Substitutions in a minibinder against the copper chaperone CopZ

Target, CopZ: MRTMKKAVFQMEPFSCPSCVKKIEGALARANGVQKVKVLFHSNKVRVEFDEAIVAANDLQELIEKLGYPVLSLKVA

Starting binder: SNEELKILEEIERILRRLRRDAEKSSELREIFNEMRSTYESMRRIERMIEISESPAERMMLMMMFELLESDFQEYFKEFEEALKALQ

The structures and all effects on binding described here are computed, so they are plausible estimates rather than measurements.

Candidate 1. Asp71His changes a residue on the binder's third helix. Asp71 forms a salt bridge with target Lys37, lies against Leu39 and Phe40, and hydrogen-bonds to the backbone of Phe40 and His41. The substitution is predicted to destabilize the complex severely, and the starting design remains the reference, the best design so far. No reliable binding arrangement emerges, so there are no new contacts to read. A bulky, mostly neutral ring probably cannot replace a compact carboxylate that accepts hydrogen bonds from a loop's backbone.

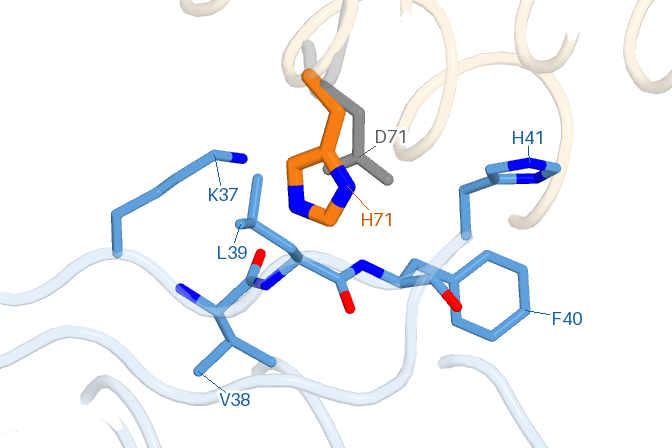
Asp71His overlaid on the reference pose near target residues Lys37 to His41, with the old side chain gray, the new one orange and the target's residues blue. Dashes in these pictures mark polar contacts in a single prediction; the discussion ignores those that don't recur across predictions.

Candidate 2. Farther along the same helix, Glu78Leu replaces the binder's salt-bridge partner for target Arg46. The prediction is a less stable complex, so the reference stands. Leucine still rests against Arg46 but offers nothing to its positive charge. Nonpolar contact alone seems a poor trade for the ion pair.

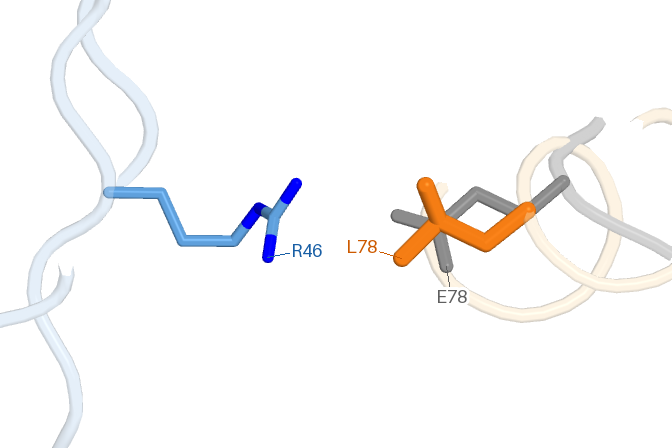
Glu78Leu beside target Arg46.

Candidate 3. Glu74Asp shortens a third-helix side chain that lies against Lys37 and Leu39 on a target strand. This is predicted to destabilize the complex greatly and is dropped. Asp74 keeps the contact with Lys37 but no longer reaches Leu39. Since the charge is unchanged, the likely cost is lost coverage of the leucine, perhaps compounded by aspartate's weaker tendency to form helices.

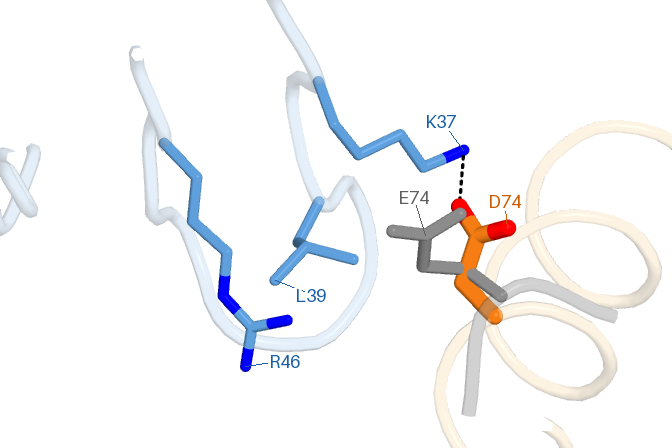
Glu74Asp with target Lys37, Leu39 and Arg46.

Candidate 4. Asp71Ser puts a small hydroxyl in place of the binder carboxylate that engages target Lys37 and the backbone of Phe40 and His41. A large loss of stability is predicted, and Asp71 stays. As with histidine, the binder cannot be placed on the target with confidence. Serine fits easily into tight spaces, so bulk cannot be the whole problem at this position. It presumably lacks the reach and charge to hold the loop.

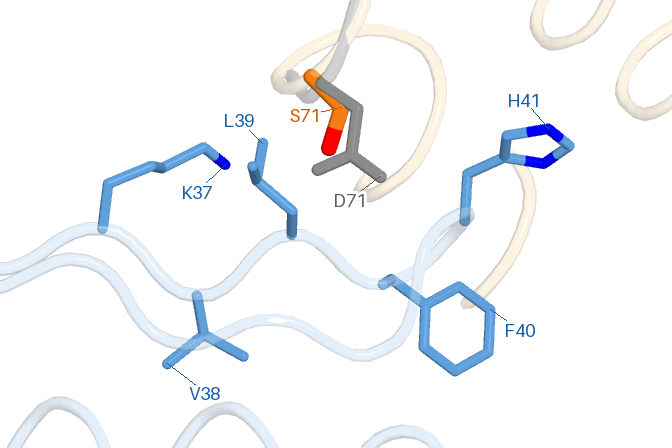
Asp71Ser superimposed on the reference pose, with target residues Lys37 to His41.

Candidate 5. Glu74Tyr brings an aromatic ring to the position where the binder's glutamate touches target Lys37 and Leu39. It is predicted to stabilize the complex, and this candidate becomes the reference. Tyr74 retains those contacts, extends onto target Arg46 and hydrogen-bonds to it. A broad ring probably suits this surface because it can cover both the leucine and the nonpolar stems of lysine and arginine. That fits the result with aspartate, which covers less.

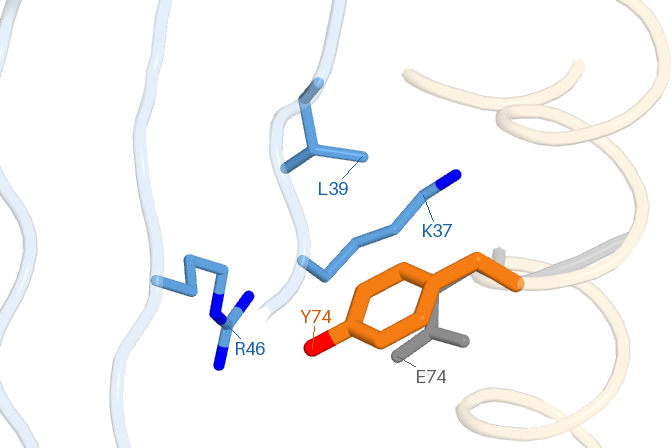
Glu74Tyr with target Lys37, Leu39 and Arg46.

Candidate 6. With Tyr74 now in place, Leu68Lys introduces a charge on the third helix where leucine sits against target Phe40 and His41. The complex is predicted to be destabilized, so Leu68 is kept. Lysine preserves these contacts and adds a hydrogen bond to target His41. Elsewhere, binder Glu34 gains a hydrogen bond to target Ser42 and Asp71 touches target His41, while binder Ser41 loses its bond to that histidine and Asp71 loses its salt bridge. The penalty may come from partly burying a charge beside the phenylalanine.

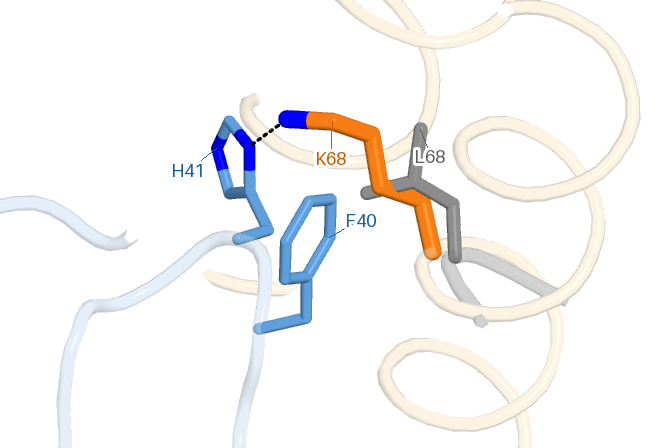
Leu68Lys next to target Phe40 and His41.

Candidate 7. Leu68Ile swaps the same leucine, on target Phe40 and His41, for its isomer. Predicted stability is essentially unchanged, and the reference keeps leucine. Isoleucine touches the same target residues, while binder Asp71 gains contact with target His41 and a hydrogen bond to the Ser42 backbone. The binder's Ser41 hydrogen bond and Asp71 salt bridge disappear here too, so their loss alone is unlikely to explain the lysine result. Position 68 appears to care more about hydrophobic character than exact shape.

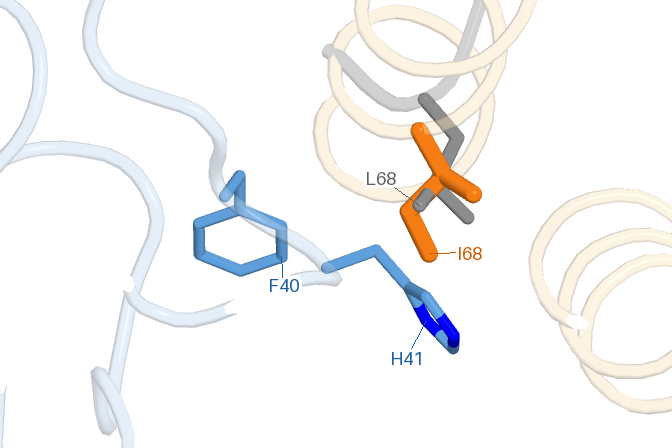
Leu68Ile next to target Phe40 and His41.

Candidate 8. Asp71Glu lengthens the binder's acidic side chain that pairs with target Lys37 and binds the backbone of the Phe40 loop. This substitution is predicted to destabilize the complex, though less than histidine or serine does, and is not carried forward. Glu71 still hydrogen-bonds to the backbone of target Phe40 and His41 and now bonds to Ser42, as does binder Glu34. However, the salt bridge is gone, and neither Glu71 nor binder Leu68 lies against Phe40. The carboxylate seems to preserve the grip on the loop, while its extra length disturbs the surrounding fit.

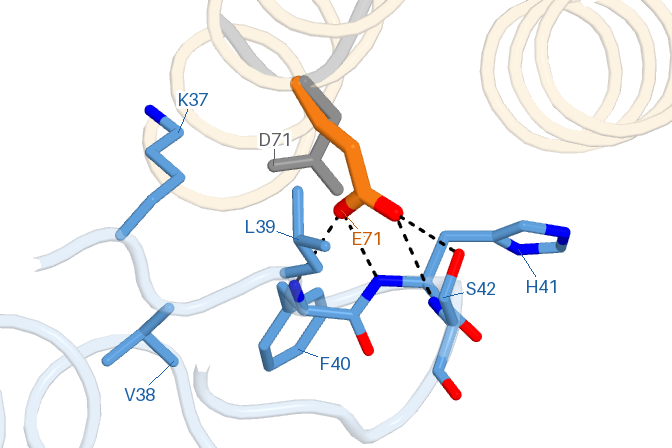
Asp71Glu with target residues Lys37 to Ser42.

Candidate 9. On the binder's second helix, Ser37Thr adds a methyl group to a residue that touches and hydrogen-bonds to target His41. The complex is predicted to be about as stable as before, and serine is retained. Threonine keeps the hydrogen bond but loses the close packing. The hydroxyl that both residues share is probably the useful feature.

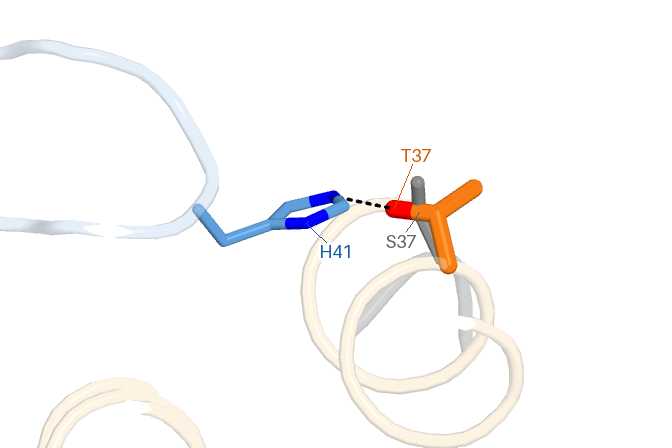
Ser37Thr beside target His41.

Candidate 10. Met63Leu alters a third-helix residue that rests on Pro17, in a helix of the target. It is predicted neither to stabilize nor to destabilize the complex appreciably, so the reference stays. Leucine makes the same contact with the proline. Either medium-sized nonpolar side chain seems adequate to cover that ring.

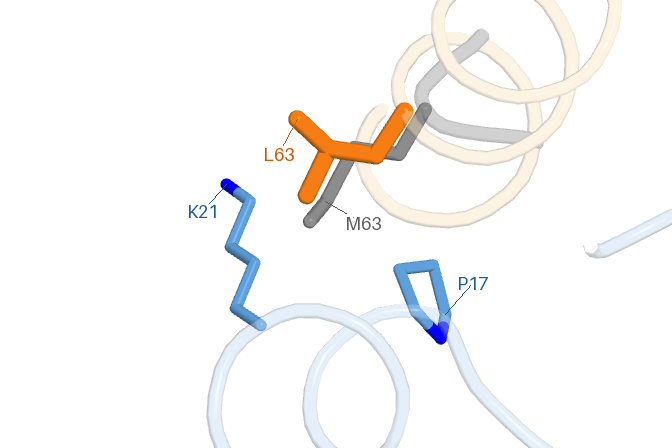
Met63Leu with target Pro17 and Lys21.

Candidate 11. Thr38Ser removes a methyl group from a second-helix residue lying against target His41. Here the prediction is destabilization, and threonine stays. Serine still touches the histidine, and binder Glu34 picks up a hydrogen bond to target Ser42, so the contacts do not explain the decline. The methyl may help fill the space beside the histidine or support the binder's own fold.

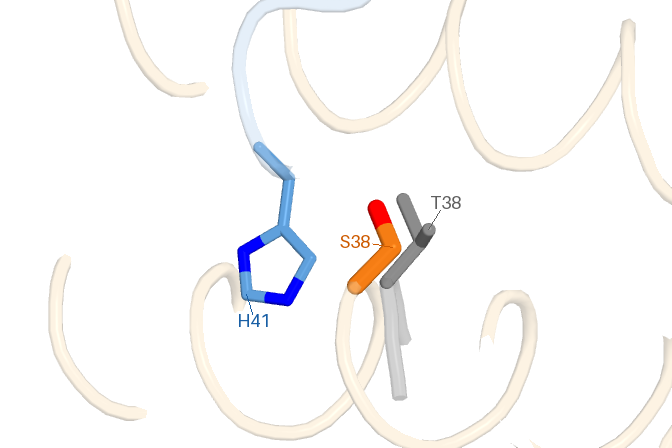
Thr38Ser beside target His41.

Candidate 12. Tyr74Phe takes the hydroxyl off the binder ring that covers target Lys37, Leu39 and Arg46 and hydrogen-bonds to the arginine. No real change in stability is predicted, and Tyr74 remains in the reference. Phenylalanine covers the same residues without the hydrogen bond. This comparison isolates the hydroxyl and suggests that the earlier gain from tyrosine comes mainly from its ring.

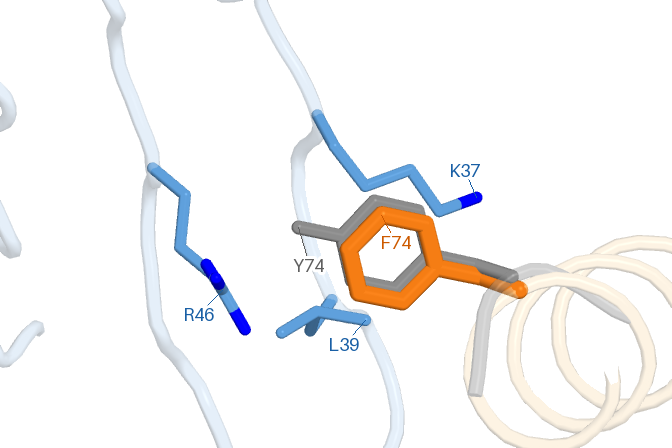
Tyr74Phe with target Lys37, Leu39 and Arg46.

Candidate 13. Met64Tyr places an aromatic residue on the third helix where methionine touches both Pro17 and Phe40 of the target. The substitution is predicted to destabilize the complex sharply and is set aside. Tyrosine has the same contact partners, so these give no explanation. One possibility is that flexible methionine molds itself between the target's rings, whereas a rigid side chain with a polar tip fits poorly.

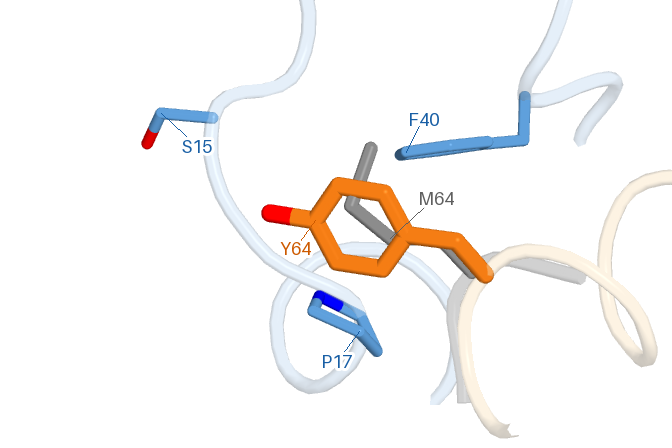
Met64Tyr with target Ser15, Pro17 and Phe40.

Candidate 14. Tyr75Glu exchanges a third-helix ring resting on target Leu39 for an acidic side chain. Predicted stability holds roughly level, and the reference is unchanged. Glutamate only grazes the leucine, so the original contact apparently adds little. Binder Asp71 and Tyr74 also touch Leu39 and may cover it well enough.

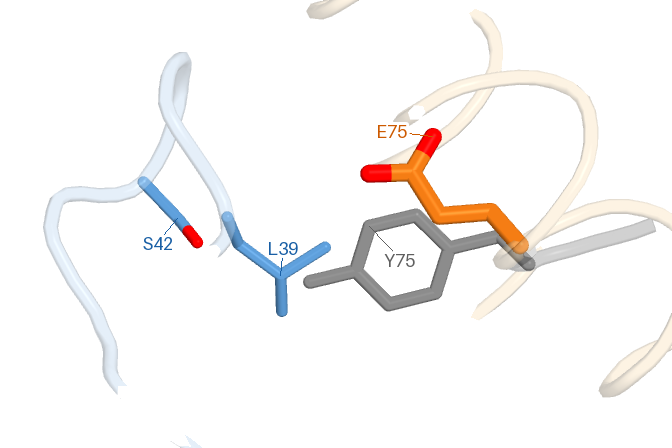
Tyr75Glu with target Leu39 and Ser42.

Candidate 15. Ser41His enlarges a residue on the binder's second helix that hydrogen-bonds to the target's His41, which happens to share its number. Histidine is predicted to stabilize the complex and joins Tyr74 in the new reference. The binder's His41 keeps the hydrogen bond and also lies against the target's histidine. The gain probably comes from adding contact surface without giving up the polar interaction.

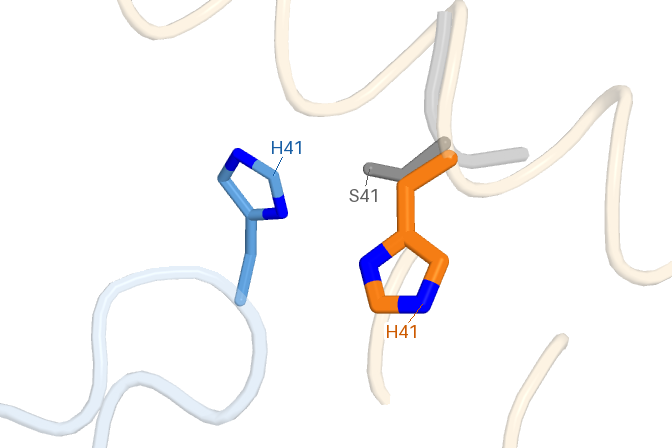
Binder Ser41His beside the target's His41.

Candidate 16. Asp71Asn keeps the size of the binder's aspartate but removes its charge, at the site that binds target Lys37 and the backbone of Phe40 and His41. Strong destabilization of the complex is predicted, so aspartate stays. Asn71 touches Leu39 and hydrogen-bonds to the backbone of Val38 and Phe40, but the salt bridge, the packing on Phe40 and the bond to target His41 are lost. Binder Thr38 also loses contact with that histidine. An amide replaces an acceptor oxygen with a donor group, which may be a poor match for the loop. Taken together, the substitutions at 71 suggest that both a carboxylate and a short reach matter.

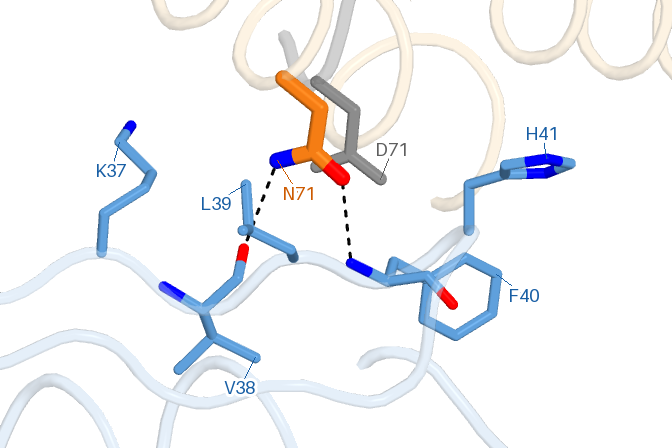
Asp71Asn with target residues Lys37 to His41.

Candidate 17. His41Tyr puts a larger ring in place of the binder histidine that touches and hydrogen-bonds to the target's His41. The result is predicted to destabilize the complex, and the reference keeps histidine. Tyrosine still contacts the target's ring but makes no hydrogen bond to it, and binder Ser37 and Thr38 no longer pack against that ring. Binder Glu34 gains a bond to target Ser42, evidently without compensating. Tyrosine may be too long to bond here and may crowd out its neighbors.

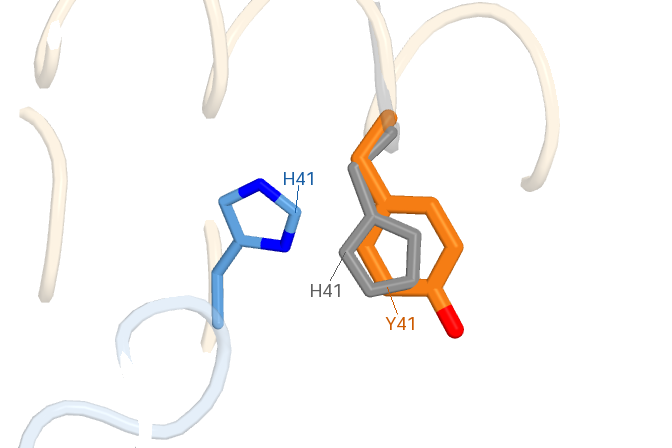
Binder His41Tyr beside the target's His41.

The best design overall is candidate 15, which carries Glu74Tyr and Ser41His. Its interface is modelled with confidence, and its complex is predicted to be far more stable than that of the starting design.

Final binder: SNEELKILEEIERILRRLRRDAEKSSELREIFNEMRSTYEHMRRIERMIEISESPAERMMLMMMFELLESDFQYYFKEFEEALKALQ

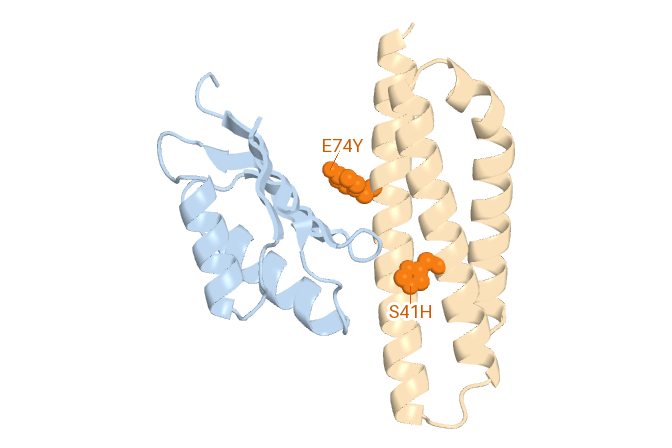
The final complex, with CopZ pale blue, the binder pale orange and the substituted side chains, His41 and Tyr74, as orange spheres.

For this target, the predictions favor aspartate at binder position 71 above all, facing Lys37 and the backbone of the Phe40 loop. Every replacement tried is unfavorable, with glutamate the least damaging. Along the neighboring target strands, they favor an aromatic ring at 74 to cover Lys37, Leu39 and Arg46, and glutamate at 78 to pair with Arg46. Position 75 is more forgiving.

The target's Pro17, Val20 and Phe40 meet a nonpolar face of the binder's third helix. The predictions support methionine or leucine at 63, methionine at 64, and leucine or isoleucine at 68. Binder Met60 and Leu67 also contact this patch, and Ser70 hydrogen-bonds to target Lys37, but these positions are untested. Around the target's His41, the preferred binder residues are serine or threonine at 37, threonine at 38, and histidine at 41, which can both pack and hydrogen-bond.

The substitutions to avoid, by these predictions, are those that remove the acid at 71 or 78, lengthen 71, shorten 74, trim 38 to serine, or put lysine at 68 or tyrosine at 41 or 64.